Client: Which surface of the target does my nanobody cover? The target is a WYL domain-containing protein from Paenibacillaceae: MPDKYIGQVIQIIYQDAKGIITKRIIRVWKIVDGKAIAYDFDKKARRPFRVDRILAVRPVGNPYAS

My starting binder is: QVQLQESGGGLVQAGGSLRLSCAVSGSVSSIRMTGWYRQAPGKQREFVASIRSGGSTRYRDSVKGRFTISRDNAKNTVYLQMNSLKPEDTAVYYCNAFLLRGGNFDDARYYWGQGTQVTVSS

Here is the predicted structure of the unmutated complex.
């Protein structure tokens, strides 16, 4: 998770602790201690996302991932 | 377009070791992550370990220090070395792979092997 995404609305492919893989739309506020603190648009809540669980990232509207 | 075949399961006494293999074929250059999951009877499938195309690894907490995931790119094979096995490690172990076709975030594909049984006797 590069710092360049802080403040942006991005899509992620996220693998949770149970191994379930989902797509999320989030807005990253900060990255601290290996976690992205972000607003999760699907859950309508601020949530921590472990950076080591993010499988792919893109800005909204860009079809290509990094 | 990706095929996964697990091998290396079997019966082992507690404290023993096994090495699982996952042979990967097909469109392998698009794979971003290969991993292992397991499922015991009556339980949900659970994450065990994963390795990303860049080489970084991740483990379920209960297996850290006992299991090691690795990759041999020349053989397109991912391994799970399982040491200090315990009866609670008994499960069917599944290999999986995650890829983006053409790097397209909207074209994510997930592939699963058929599984290999690991039984740890006390």

Consultant: It covers several strands, a short helix and the C-terminal tail. Every structure and change in binding here is computed, not measured. Numbering runs sequentially along each chain, without an antibody scheme. Edited residues are the binder's, and their partners are the target's. Each step builds on the parent, the best design so far.

Client: I'm planning R32S in CDR1, where arginine hydrogen-bonds to the target's S66 backbone. What happens to binding?

Consultant: Predicted binding decreases, and no reliable pose emerges. Serine is probably too short to reach the tail.

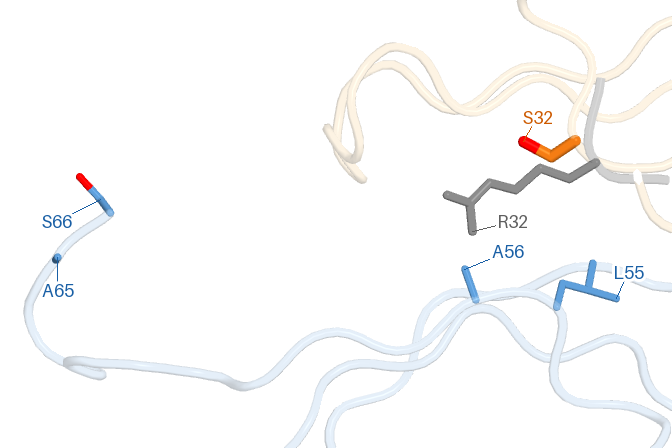
R32S near target L55, A56, A65 and S66, with the old side chain gray, the new orange and the target blue. Each close-up shows one of several predicted models, with close polar atoms joined by dashes; the description keeps to bonds found in a majority of the models.

Client: R52 in CDR2 bonds to the target's D52 and I54 backbone, while F105 in CDR3 nestles among I12, I13, A56, V57 and their neighbors. With R52F/F105L, does binding go down?

Consultant: Yes, it is predicted to drop sharply, leaving the pose uncertain. Phenylalanine cannot donate arginine's hydrogen bonds and leucine fills less space, so either could be responsible.

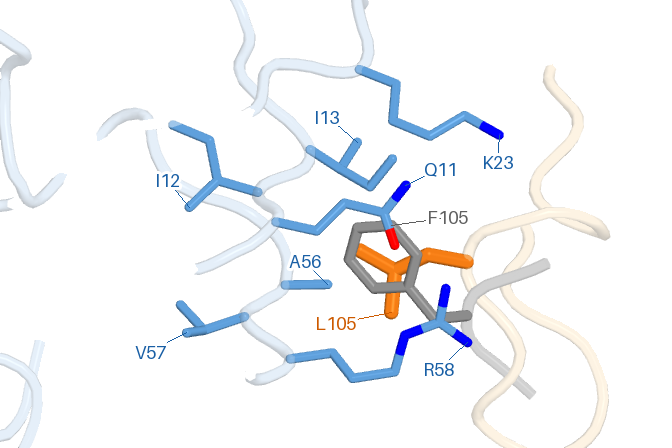
F105L amid target I12, I13, A56 and V57.

Client: D106 in CDR3 forms a salt bridge with target R58. Does R32Y/D106N, which also replaces the arginine holding S66, disrupt association?

Consultant: Yes, severely, in the prediction. No dependable pose remains. Asparagine lacks the bridge's negative charge, though losing the arginine may contribute.

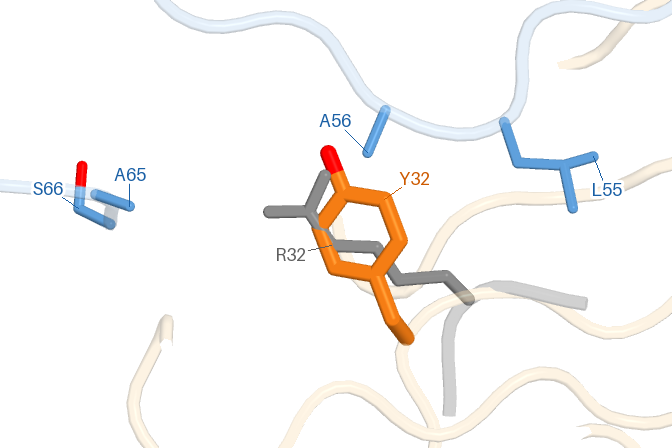
R32Y near target L55, A56, A65 and S66.

Client: Next is N104I in CDR3, where asparagine only grazes target P63 and Y64. What happens?

Consultant: Predicted binding increases. Isoleucine rests against Y64, whose ring likely suits a hydrophobic neighbor better than a small amide. This becomes the parent.

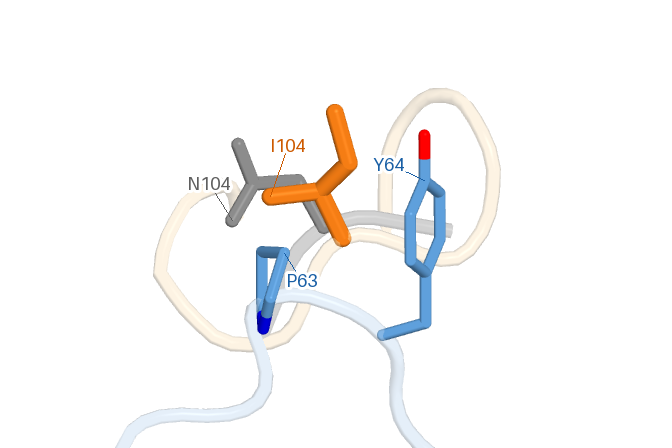
N104I beside target P63 and Y64.

Client: R32 now bonds to the target's L55 and S66 backbone, and G103 pairs backbone to backbone with A65. Does R32L/G103Y lower binding?

Consultant: Yes, the computed binding falls. Y103 keeps the backbone pairing, but L32 merely brushes L55 and A56, and framework contacts rearrange. Losing arginine's hydrogen bonds is a plausible cause.

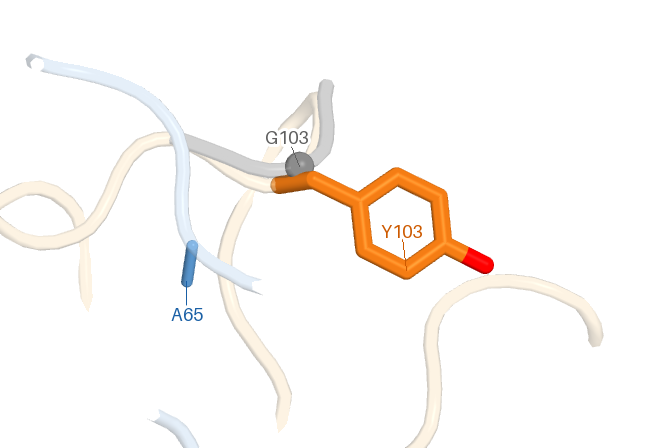
G103Y beside target A65.

Client: F105 occupies its pocket, and D106 now bridges both K23 and R58 on the target. Does F105Y/D106S disrupt association?

Consultant: Yes, association is predicted to suffer badly, with no convincing pose. The hydroxyl may fit the pocket poorly, and serine gives up the charge pairing.

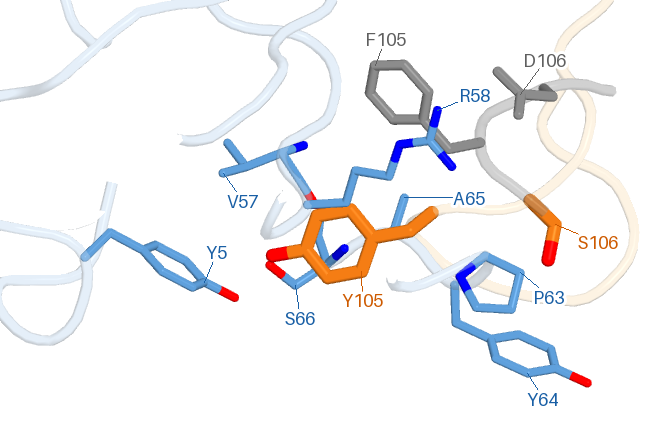
F105Y/D106S laid onto the parent's pose, near target V57, R58 and P63 through S66.

Client: What about R52G/D106F, replacing the arginine on the target's D52 and I54 backbone and the aspartate bridging K23 and R58?

Consultant: Predicted binding decreases greatly. G52 makes no lasting contact, while F106 lies against Q11 and R58. That packing apparently cannot make up for the lost polar bonds.

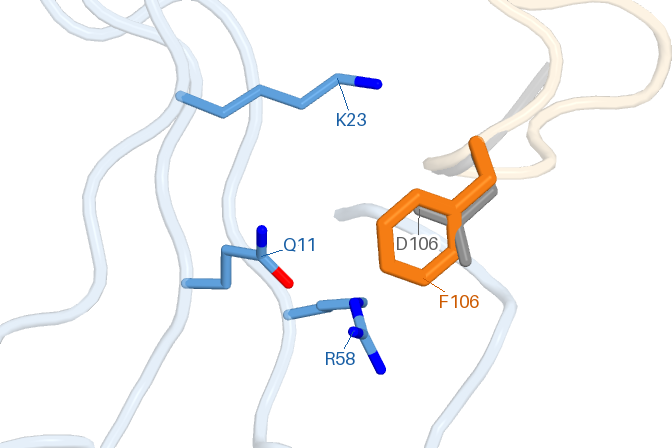
D106F near target Q11, K23 and R58.

Client: If I introduce G103Q/F105L, changing the glycine paired with A65 and the ring in the pocket, does binding go down?

Consultant: Yes, steeply, by prediction, and the binder's placement is unclear. Leucine may underfill the pocket; glutamine's share is unknown.

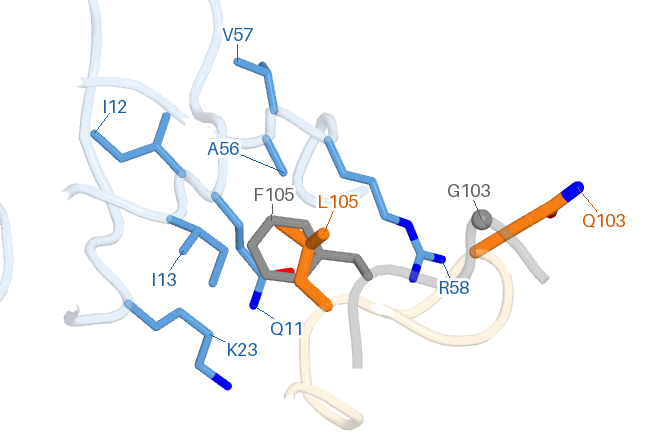
G103Q/F105L, with target I12, I13, A56 and V57.

Client: G102 just skims target Y64, and D106 holds its salt bridges. Does G102E/D106W disrupt association?

Consultant: Yes, heavy disruption is predicted, without a trustworthy pose. Bulky, neutral tryptophan seems a poor partner for K23 and R58, though glutamate could also disturb the loop.

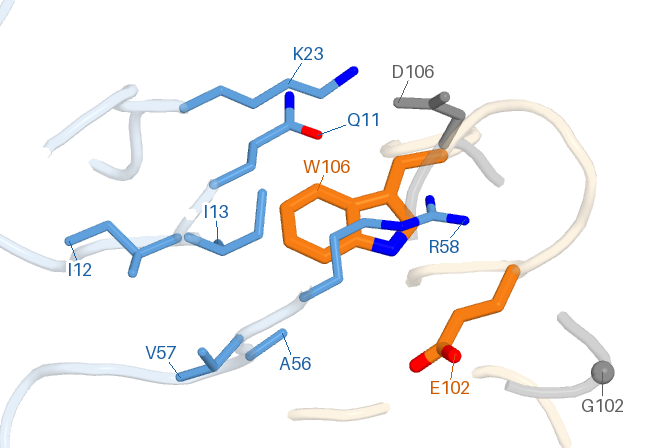
G102E/D106W, with target Q11, K23 and R58.

Client: I'm planning G103P/F105Y, again at the A65 pairing and the pocket. What happens?

Consultant: Computed binding decreases sharply, and the pose is unresolved. Proline restricts the backbone and has no amide hydrogen, while tyrosine adds a polar tip. Either might unseat the loop.

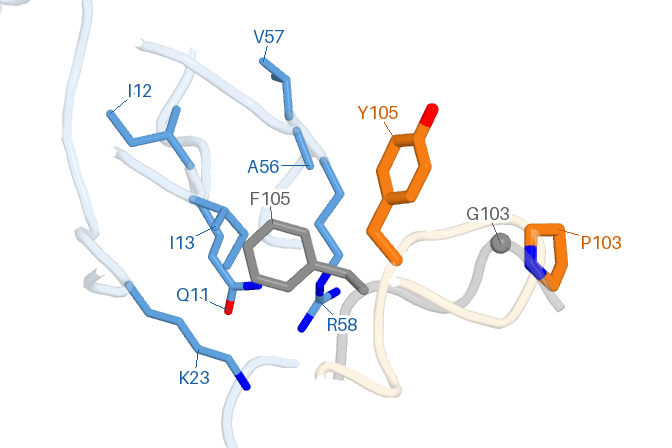
G103P/F105Y, with target I12, I13, A56 and V57.

Client: Y59 in CDR2 has no stable target contact, and F98 in CDR3 leans on I13 and L55. Does Y59S/F98M reduce binding?

Consultant: No, predicted binding goes up, giving a new parent. M98 keeps only L55, and S59 stays off the target. Elsewhere, binder F47 meets K18, S50 bonds to Q15, and R52 presses against D52. The interface may settle differently, but neither edit can be credited alone.

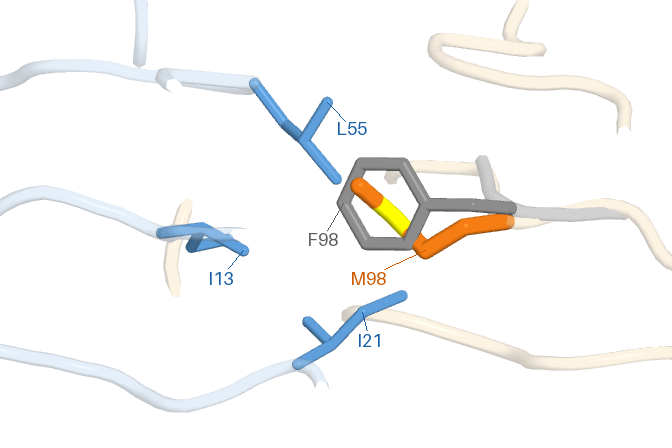
F98M near target I13, I21 and L55.

Client: M98 touches target L55, and Y110 in CDR3 touches I21. Does M98Y/Y110Q disrupt association?

Consultant: No, the prediction is that association is promoted, so both edits carry forward. Q110 lets go of the target, but Y98 spans I13 and I21, and binder L100 gains I13. The ring plausibly takes over covering this hydrophobic patch.

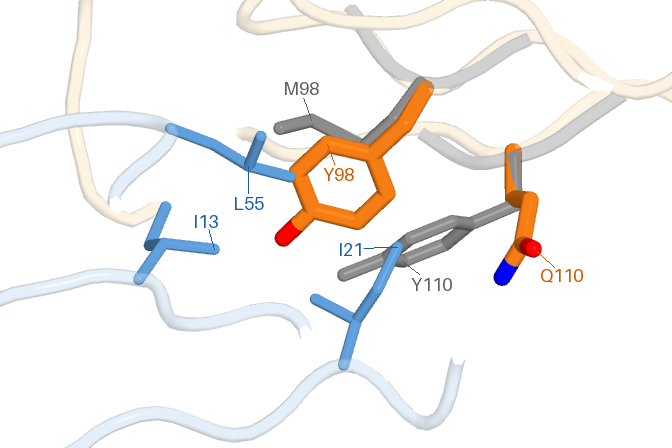
M98Y/Y110Q near target I13, I21 and L55.

Client: R52 now bonds to the target's V51, D52 and I54 backbone, and F105 still fills its pocket. What happens with R52P/F105L?

Consultant: Predicted binding decreases greatly. P52 hardly reaches D52 and L55, and L105 loses I12, A56 and V57. The binder's own R58 also releases target Q15. Both sites probably contribute.

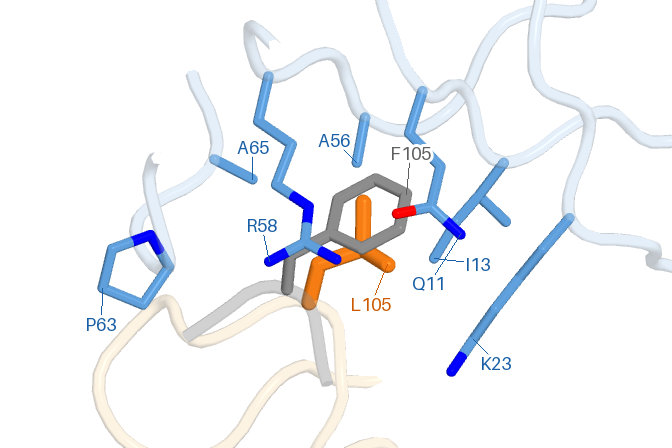
F105L among target Q11, I13, K23, A56 and R58.

Client: If I introduce Y98H, where tyrosine covers I13 and I21, does binding go down?

Consultant: Yes, a large drop is predicted, and no credible pose is left. Histidine is smaller and more polar, which likely suits the isoleucines poorly.

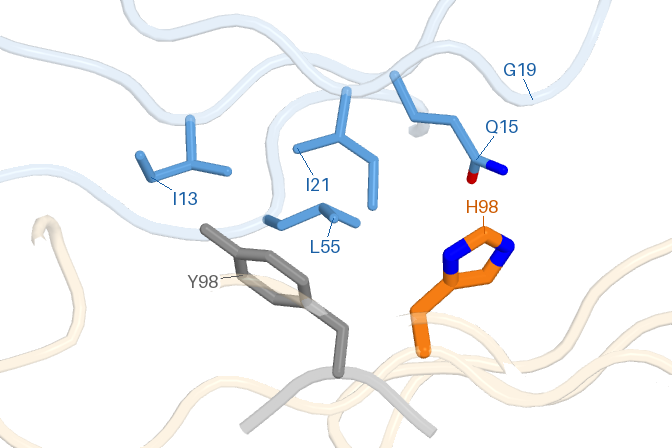
Y98H near target I13, I21 and L55.

Client: Does G103N/D106S, at the A65 backbone pairing and the K23 and R58 salt bridges, disrupt association?

Consultant: Yes, strongly, as modelled. N103 bonds to the V57 backbone instead, and S106 scarcely meets K23. Binder R32 and I104 lose S66 and Y64, suggesting a looser hold on the tail as well as lost charge pairing.

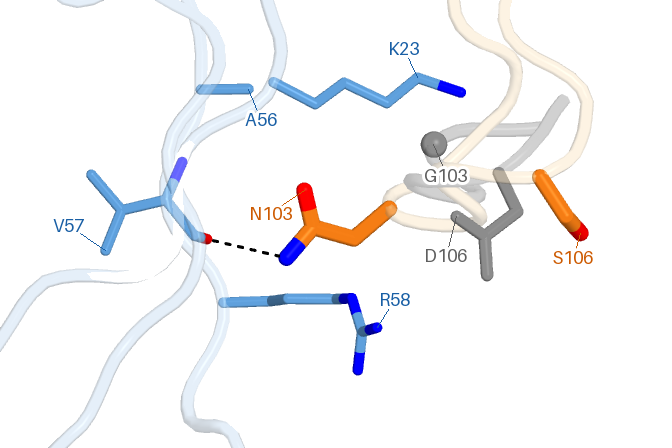
G103N/D106S near target K23, A56, V57 and R58.

Client: I'm planning Y98F/I104R, where tyrosine covers I13 and I21 and isoleucine contacts Y64. What happens?

Consultant: Predicted binding stays about the same, so the parent stands. F98 keeps both isoleucines and adds L55, while R104 lies along Y64 and hydrogen-bonds to it. Binder L100 loses I13 and F105 loses V57, so gains and losses may cancel.

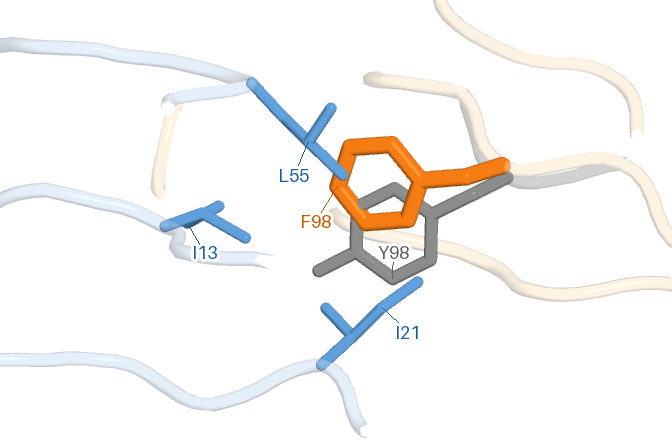
Y98F near target I13, I21 and L55.

Client: L100 touches target I13, and G103 pairs with A65. With L100I/G103E, does binding go down?

Consultant: Yes, computed binding plunges, with no well-defined pose. Isoleucine's branching or glutamate's charge might upset the loop, but there are no contacts to tell which.

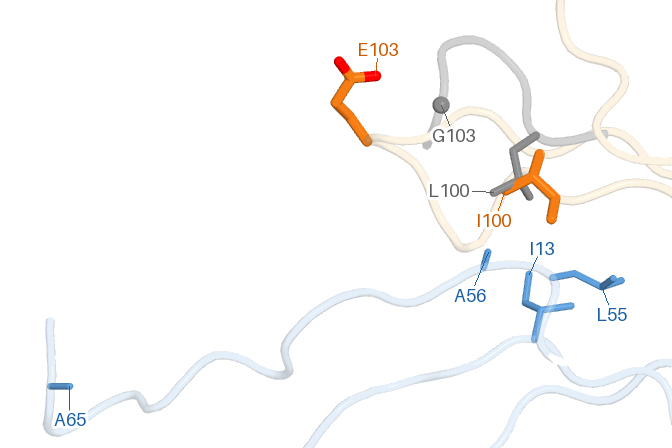
L100I/G103E near target I13, L55, A56 and A65.

Client: Does F105L alone, replacing the ring in the pocket, disrupt association?

Consultant: Yes, the predicted disruption is large. Leucine keeps the backbone bond to P63 but loses I12, A56 and V57, and binder L100 slips off I13. It seems too small for the pocket, which could explain much of the loss in the earlier pairs containing it.

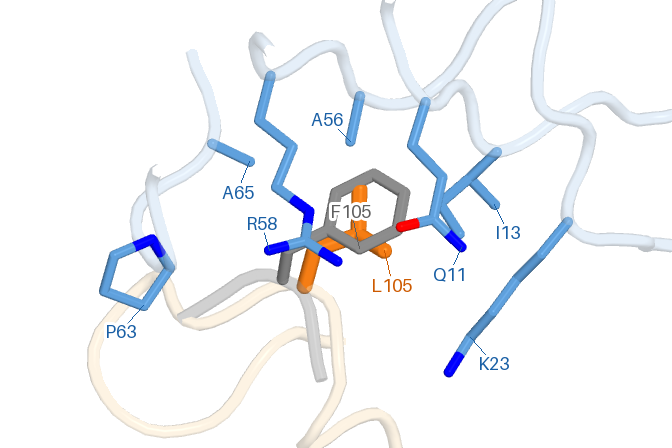
F105L among target I13, K23, A56, R58, P63 and A65.

Client: Which design comes out best?

Consultant: The one carrying Y59S/F98Y/N104I/Y110Q, with a confidently modelled interface and far better predicted binding than the start: QVQLQESGGGLVQAGGSLRLSCAVSGSVSSIRMTGWYRQAPGKQREFVASIRSGGSTRSRDSVKGRFTISRDNAKNTVYLQMNSLKPEDTAVYYCNAYLLRGGIFDDARQYWGQGTQVTVSS

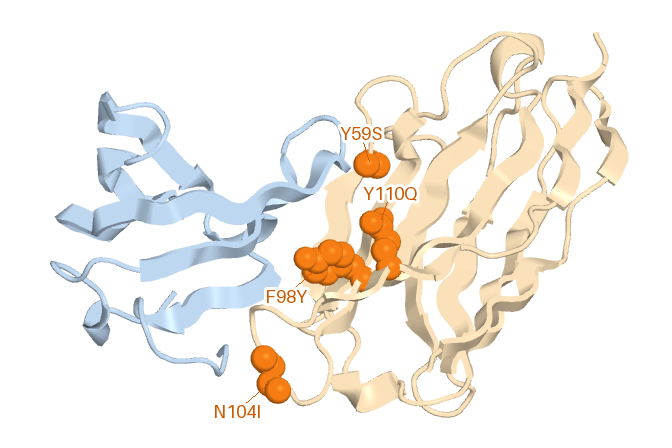
The final complex, target pale blue and binder pale orange, with side chains that differ from the start as orange spheres.

Client: So what does this target want from a binder?

Consultant: The predictions favor phenylalanine at binder position 105, filling the pocket around target I12, I13, A56 and V57. They favor a large, mostly hydrophobic ring at 98, tyrosine or phenylalanine, over I13 and I21, with L100 alongside. At 104, isoleucine suits target Y64, and arginine appears tolerable.

Around that core, they favor arginines at 32 and 52 bonding to the target's backbone, aspartate at 106 facing target K23 and R58, and glycine at 103 against A65. The evidence for 52, 100, 103 and 106 comes only from paired edits, so it is less certain.

The clearest things to avoid are leucine at 105, histidine at 98 and serine at 32. Every variant that gives up the negative charge at 106 also has much weaker predicted binding.